User: The target is a DUF1819 domain-containing protein: MVVEKKYKFSFTAASLRTKDLVTVALRKSSKNSDDLELVLGNGKSATGKRLLLELNNWIGTLTKHQINVLQNGSFKSQNEIAFLAVCKYFDFIRDFVIEVIREKYMVFDYELTDGDYLSFFRRKTEFHPEMESLTEITQKKIKQVTFKMLEQAGIINNVKSRIIQPQLLESDTLKVIIEDNPELLKVFLYSDIDIQRLQEAYE

The starting nanobody binder, numbered sequentially, is: EVQLVESGGGLVQPGRSLTLSCAASGSTFSNYQMGWYRQAPGKQRELVAAIRLFTIYYADSVKGRFTISRDNAKNSIYLQMNSLRPEDTALYYCARSKENSPLFAYWGQGTQVTVSS

In silico complex, binder last:
Amino acid sequence: MVVEKKYKFSFTAASLRTKDLVTVALRKSSKNSDDLELVLGNGKSATGKRLLLELNNWIGTLTKHQINVLQNGSFKSQNEIAFLAVCKYFDFIRDFVIEVIREKYMVFDYELTDGDYLSFFRRKTEFHPEMESLTEITQKKIKQVTFKMLEQAGIINNVKSRIIQPQLLESDTLKVIIEDNPELLKVFLYSDIDIQRLQEAYE
Amino acid sequence: EVQLVESGGGLVQPGRSLTLSCAASGSTFSNYQMGWYRQAPGKQRELVAAIRLFTIYYADSVKGRFTISRDNAKNSIYLQMNSLRPEDTALYYCARSKENSPLFAYWGQGTQVTVSS
């Protein structure tokens, strides 16, 4: 029996947060997280505790080598790994990028429209009944933060014009994704043939 | 400075073939997309074929008849046009993007293709 995994939407409380994710990754071996909670929450312990739990969940999707790039790479590499973690943790974001954005990118269609998002959202509701109970306010928030994270990740140029951007991954990022699962390159808009050829080059 | 030089246009009868060439000067190929556009009189310029890394695109009107290829050693792209039709008559432009941009920014002068009996 195949059961569809429920979508998570807790990214609406965080956005991409690359620098915060790096801070958490560098401090993950610490036995005392109280300082980290206060830093993340800007002095508010309850807010920081919630955010820390969220960011630890994202880091939990990463391999040891991916965590190393997040800790020690350039900001560009760190941002790439942060988005990888979001896509590995949030099936909604991964599916939108692969099924809509990547498909358009492969046919050299670079404008991401409201219609593209709305059509995707409606289609996924058929297979994710938890989406039927979302309020209009929550649906607007999901959309807003989805596009904000795409902008922060450089998948689109900005939330207004929404022009899909080429994804020129750093070599350290490419290596640690191919080691894990080359299919994950799809969240960075690589075609099947691109993935095949890059995988051969890294053997 | 990037310069694009097209060649291979001409007058041909319907059903015949032509090969267009575009030689690029300047920077390396690896981080750019290149493509062929065409513009018929009174029409908007349309993308005919494009290549980015290993990914290739064809407009529906030419799919199965036209083939884009790339020679990185010669810094060139080609458009093999088979089974030409009168509606393929147009000025054909080679185009290249800037680094880190999806949008075509550099254009050749164009080469005329006329398909007529």
């Amino acid at each position: 029996m195949v059961v569809e995994k429920k979508y998570k939407f807790s990214f609406t409380a965080a956005s991409l947060r690359t620098k915060d994710l790096v801070t958490v990754a560098l401090r993950k071996s610490s036995k005392n997280s109280d300082d980290l909670e206060l830093v993340l929450g800007n002095g508010k312990s309850a807010t920081g505790k919630r955010l820390l739990l969220e960011l630890n969940n994202w880091i939990g999707t990463l391999t040891k080598h991916q965590i190393n790039v997040l800790q020690n790479g350039s900001f560009k590499s760190q941002n790439e790994i942060a988005f990888l973690a979001v896509c590995k943790y949030f099936d909604f974001i991964r599916d939108f990028v692969i099924e809509v954005i990547r498909e358009k990118y492969m046919v050299f269609d670079y404008e991401l429209t409201d219609g593209d998002y709305l059509s995707f959202f409606r289609r996924k509701t058929e297979f994710h009944p938890e989406m039927e109970s979302l309020t209009e306010i929550t649906q607007k928030k999901i959309k807003q933060v989805t596009f904000k994270m795409l902008e922060q990740a450089g998948i689109i140029n900005n939330v207004k014009s929404r022009i899909i951007q080429p994804q020129l991954l750093e070599s350290d990022t490419l290596k640690v994704i191919i080691e894990d699962n080359p299919e994950l390159l799809k969240v960075f808009l690589y075609s099947d043939i691109d993935i095949q050829r890059l995988q051969e080059a890294y053997e | 400075e990037v310069q694009l030089v097209e060649s291979g246009g001409g007058l041909v009868q319907p059903g015949r073939s032509l090969t267009l060439s575009c030689a690029a000067s300047g920077s390396t190929f690896s981080n750019y997309q290149m493509g062929w556009y065409r513009q018929a009189p009174g029409k908007q310029r349309e993308l005919v074929a494009a290549i980015r890394l290993f990914t290739i695109y064809y407009a529906d009107s030419v799919k199965g008849r036209f083939t884009i290829s790339r020679d990185n050693a010669k810094n060139s792209i080609y458009l093999q046009m088979n089974s030409l039709r009168p509606e393929d008559t147009a000025l054909y432009y080679c185009a290249r993007s800037k680094e880190n941009s999806p949008l075509f920014a550099y254009w050749g002068q164009g080469t005329q293709v006329t398909v007529s009996s």

All structures and binding effects here are computed predictions, not measurements.

Does Q33H cost us anything in predicted binding?

Model: Yes, some binding is predicted to be lost. In CDR1, histidine lies against target F108 and hydrogen-bonds to target Y110 just as glutamine does, so the contacts don't explain the decline. The starting design remains the running best.

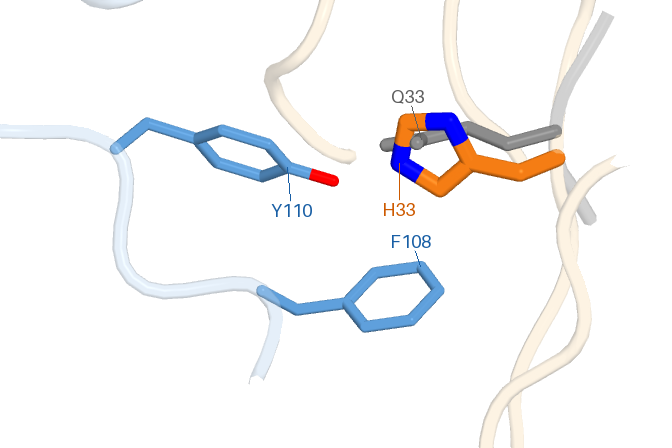
Q33H beside target F108 and Y110, with the old side chain gray, the new one orange and target residues blue. Each close-up shows one of several predicted models, with close polar atoms joined by dashes; the description keeps to bonds found in a majority of the models.

User: Does combining Q33H, I56P and L103F weaken binding?

Model: No, it strengthens predicted binding, and all three carry forward. In CDR3, L103 has no steady contact, whereas F103 rests against target Y110 and I163, plausible partners for an aromatic ring. P56 in CDR2 grazes target I193, and H33 now only brushes target Y110. Since Q33H alone hurts, the gain probably involves one or both of the other mutations.

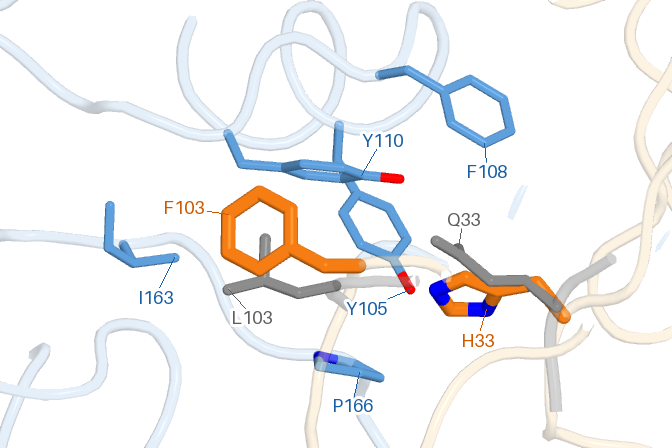
Q33H and L103F with target F108, Y110 and I163.

User: Is binding preserved in the variant with R52V, L53T and P56I?

Model: No, predicted binding is greatly reduced, and the binder cannot be placed reliably. In the running best, R52 hydrogen-bonds to target Y110 and the Y105 backbone, while L53 sits against target Y190 and D194. Shorter side chains may not reach these partners, though no single mutation can be blamed.

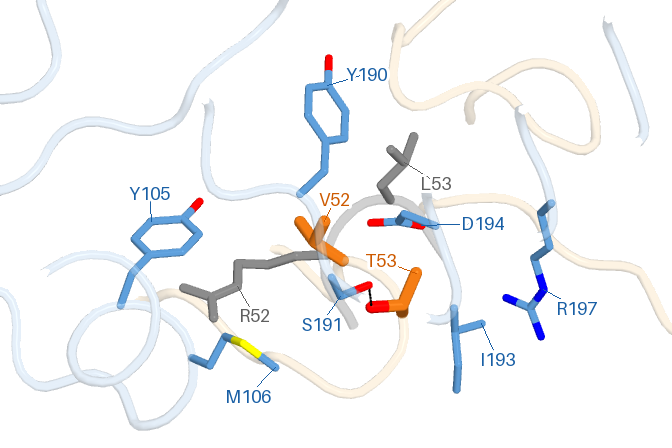
R52V and L53T with target Y105, Y190 and D194.

User: If you tried N31I, Y57N and F103G, what would you anticipate?

Model: A large decline in predicted binding. Binder positions 31 and 57 still touch target L168 and F108, respectively, but G103 loses the ring's contacts with target Y110 and I163. Binder F104 also leaves target F108. Lost aromatic packing is a likely cause, although the mutations aren't separated.

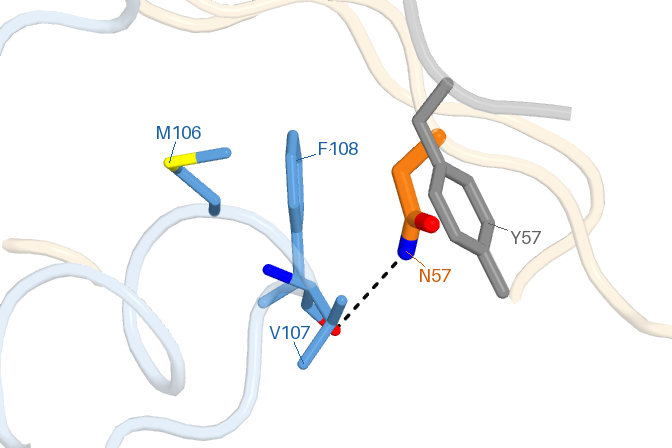
Y57N with target M106, V107 and F108.

User: Do F29L and R52S cost us anything?

Model: Yes, modelled binding falls. Position 29 in CDR1 has no steady contact either way. S52 only skims target F108 and lacks arginine's hydrogen bonds to target Y105 and Y110. Binder H33 picks up bonds to both, apparently without making up the difference.

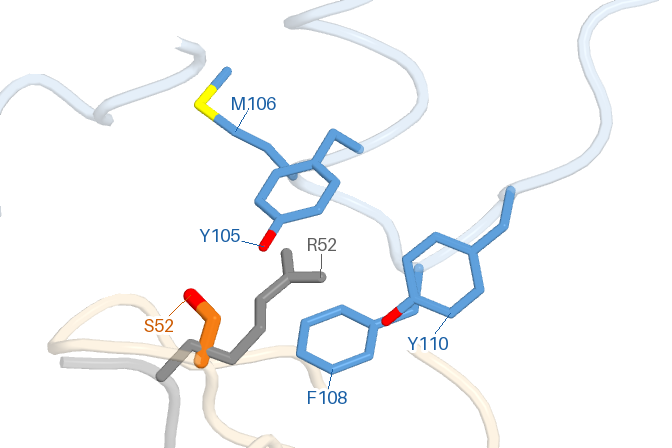
R52S with target Y105, F108 and Y110.

User: Does A105D in the binder weaken binding?

Model: No, predicted binding looks unaffected. Neither residue at this CDR3 position steadily touches the target, which may be why the charge is tolerated. A few contacts shift elsewhere, and the running best stays unchanged.

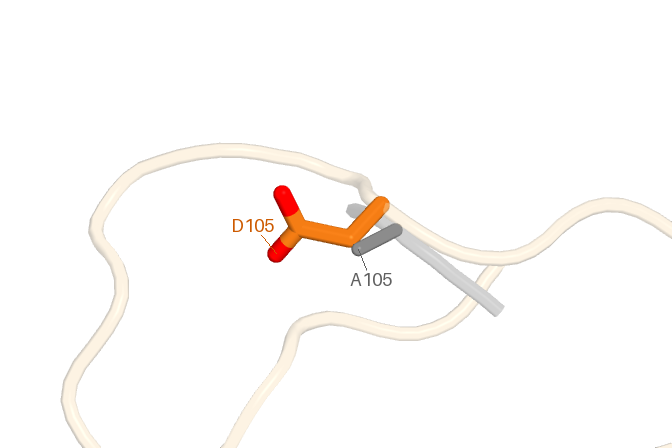
Binder mutation A105D, with no target residue close enough to draw.

User: Is binding preserved with Y57Q and P102S?

Model: No, it's predicted to be reduced. Q57 in CDR2 still meets target F108, but without an aromatic ring. S102 in CDR3 stays against target Y110 and trades proline's contact with target P166 for a hydrogen bond to the target's I164 backbone. Either mutation may sacrifice useful nonpolar surface.

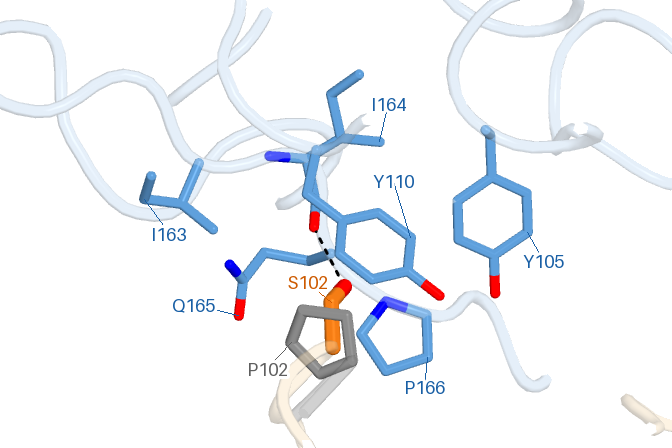
P102S with target Y110, I164 and P166.

User: What would you anticipate from S30G together with A105D?

Model: An improvement in predicted binding, and both join the running best. Neither position has steady target contact before or after. Elsewhere, binder H33, R52 and P102 gain contacts with target F108, Y105 and I163, respectively, while binder T55 loses a backbone hydrogen bond. A105D alone is neutral, which points to S30G or the pairing. Glycine may let CDR1 settle differently.

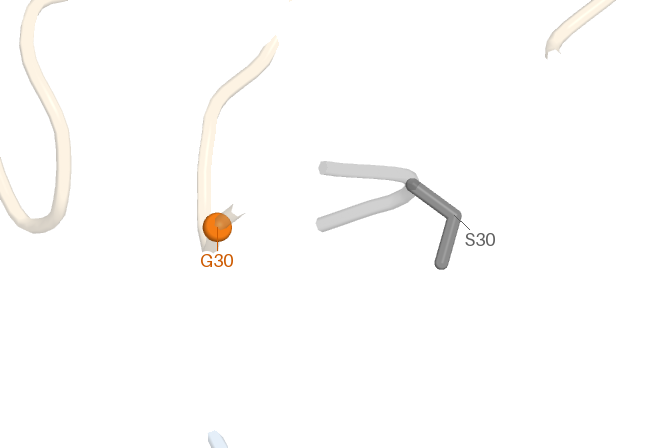
S30G, with the old binder laid onto the new pose and no target residue close enough to draw.

User: Do F54W and T55K cost us anything?

Model: Yes, computed binding drops. In CDR2, W54 retains phenylalanine's contacts with target D194, R197 and L198. K55 loses threonine's side-chain hydrogen bonds to target S191 and D194, though its backbone bonds to D194. Binder R52 also loses contacts with target Y105 and F108, suggesting that the bulkier pair displaces the loop.

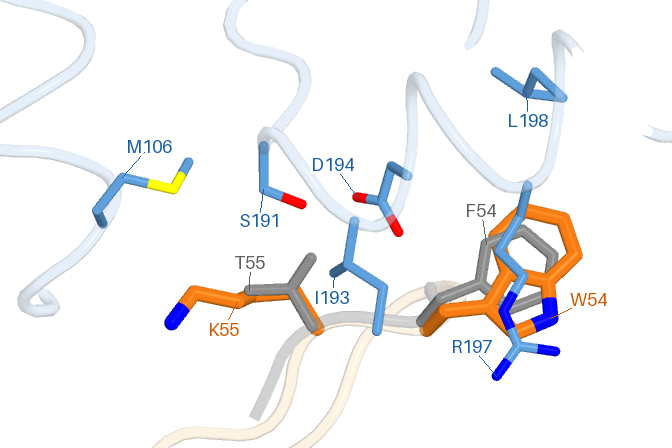
F54W and T55K with target S191, D194, R197 and L198.

User: Does A50E with T55L weaken binding?

Model: Yes, severely in the prediction, which yields no dependable bound arrangement. In the running best, A50 sits against target F108, and T55 hydrogen-bonds to target S191 and D194. Glutamate would put a charge against a nonpolar ring, and leucine lacks threonine's hydroxyl. Either could be responsible.

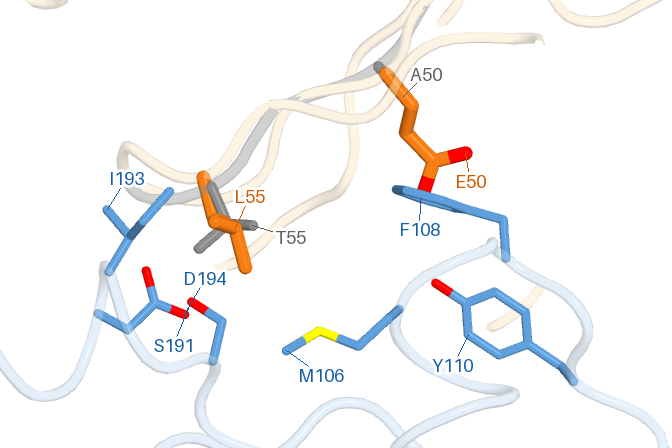
T55L and A50E laid onto the earlier design's pose, with target F108, S191 and D194.

User: Is binding preserved in the A50V variant?

Model: Yes, predicted binding is essentially preserved. Valine touches target F108 as alanine does, with some contacts exchanged elsewhere, so there seems to be room for a slightly larger nonpolar group. The running best keeps A50.

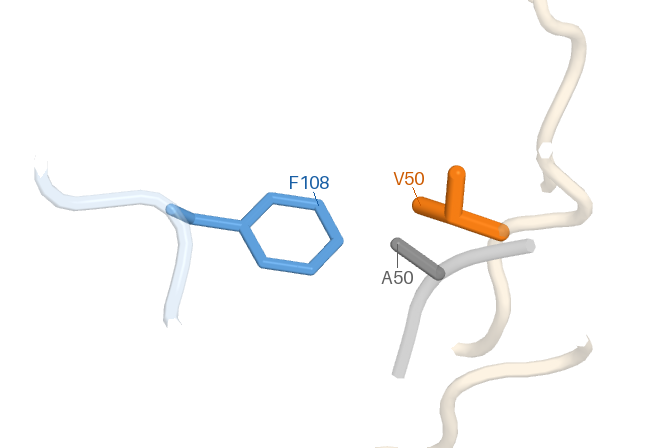
A50V beside target F108.

User: If you tried L53Q, what would you anticipate?

Model: A steep decline in modelled binding. Leucine nestles against target Y190 and D194, whereas glutamine finds no steady partner. Neighbouring binder F54 also loses its packing and backbone hydrogen bond with target D194. This single mutation suggests that leucine's nonpolar fit anchors this stretch of CDR2.

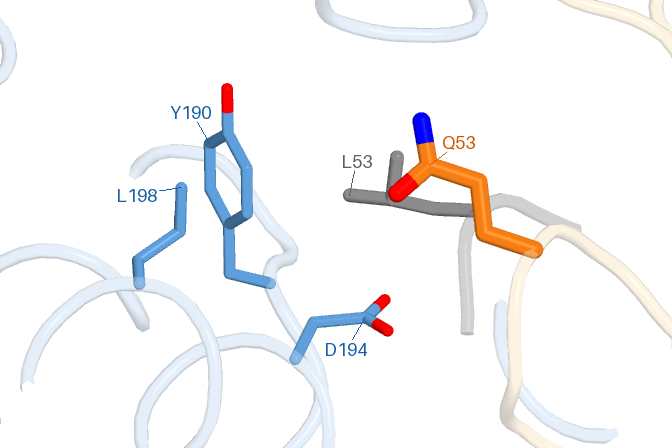
L53Q with target Y190, D194 and L198.

User: Do H33I and F54Y cost us anything?

Model: Yes, binding is expected to weaken. I33 still touches target F108, and Y54 keeps phenylalanine's contacts along the target helix at D194, R197 and L198. Binder P102 loses touch with target I163, but otherwise the contacts offer little explanation.

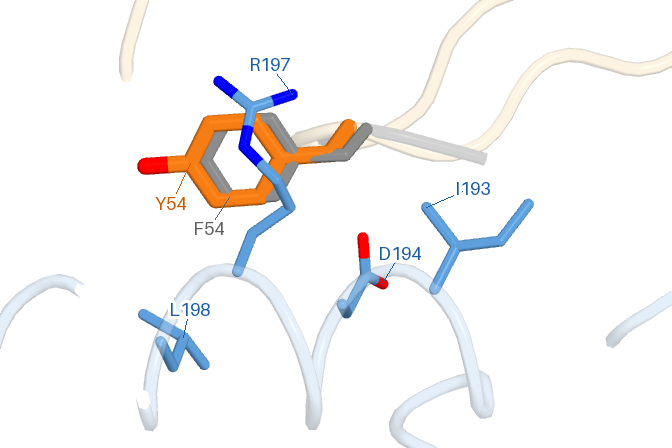
F54Y with target D194, R197 and L198.

User: Do N100Y and S101G weaken binding?

Model: Yes, they are predicted to. In CDR3, N100 only brushes target Q165 and P166, while Y100 leans on target L168. Binder position 101 grazes target P166 either way. These contacts don't account for the loss, though glycine might loosen the loop.

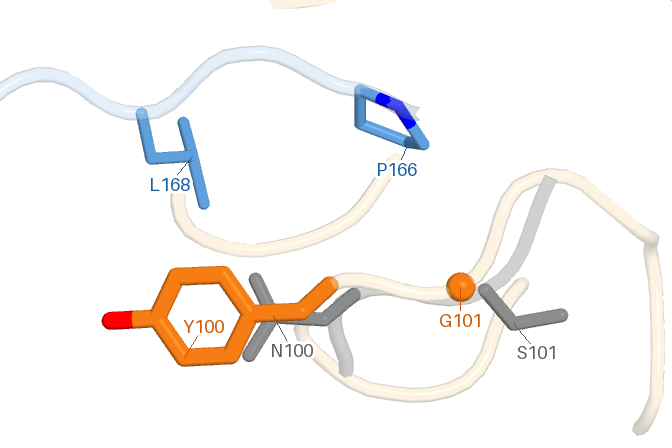
N100Y and S101G with target P166 and L168.

User: Is binding preserved in the P102Y variant?

Model: No, predicted binding is sharply reduced. Tyrosine keeps contact with target Y110 and P166 and hydrogen-bonds to the target's I164 backbone, but both it and binder F103 lose target I163. The serine variant gains a bond to that backbone too and also fares worse, so proline's compact, rigid ring may matter more.

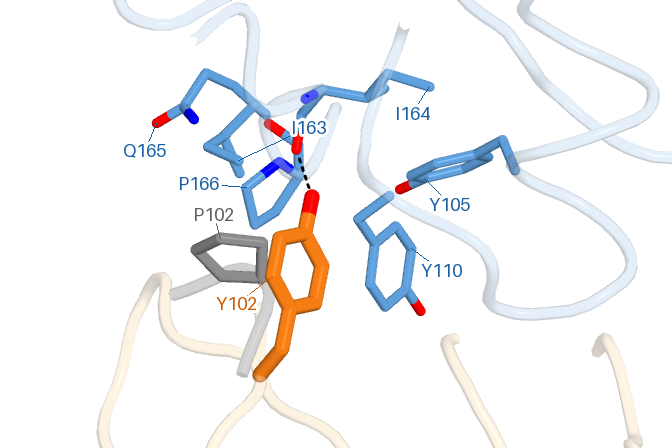
P102Y with target Y110, I163, I164 and P166.

User: What would you anticipate from F29S?

Model: An improvement in predicted binding, making this the running best. Neither residue steadily touches the target, so direct contacts don't explain it. A small polar residue may change how CDR1 sits. The earlier F29L comes paired with R52S, so it can't test that idea.

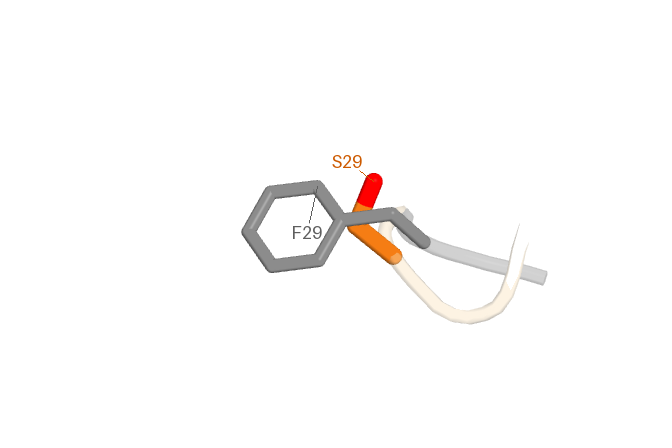
F29S, with no target residue close enough to draw.

User: Which design is best overall, and what does this target want from a binder?

Model: The best carries F29S, S30G, Q33H, I56P, L103F and A105D, and is predicted to bind far better than the start: EVQLVESGGGLVQPGRSLTLSCAASGSTSGNYHMGWYRQAPGKQRELVAAIRLFTPYYADSVKGRFTISRDNAKNSIYLQMNSLRPEDTALYYCARSKENSPFFDYWGQGTQVTVSS

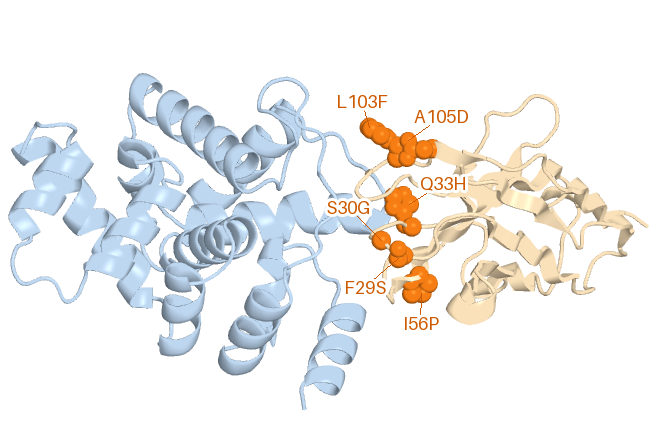
The final complex, with the target pale blue, the binder pale orange and side chains that differ from the start as orange spheres.

The predictions favor a CDR2 that combines hydrogen bonds with a close nonpolar fit. Its long R52 reaches target Y105 and Y110, hydrophobic L53 meets target Y190, F54 lies along target D194 and R197, and the hydroxyl of T55 bonds to target S191 and D194. The evidence is cleanest for L53, since the others change only in combinations.

Target F108 is surrounded by mostly nonpolar or aromatic binder residues: H33, framework L47, A50, Y57 and F104, with valine also tolerated at 50. In CDR3, the predictions favor compact P102 against target Y110, I163 and P166, with aromatic F103 beside it. In CDR1, they favor small residues at 29 and 30, even without direct contact.

They disfavor a polar replacement at binder position 53 and a bulky one at 102. Less certainly, they argue against shortening R52, charging position 50, removing the hydroxyl at 55 or stripping the ring from 103.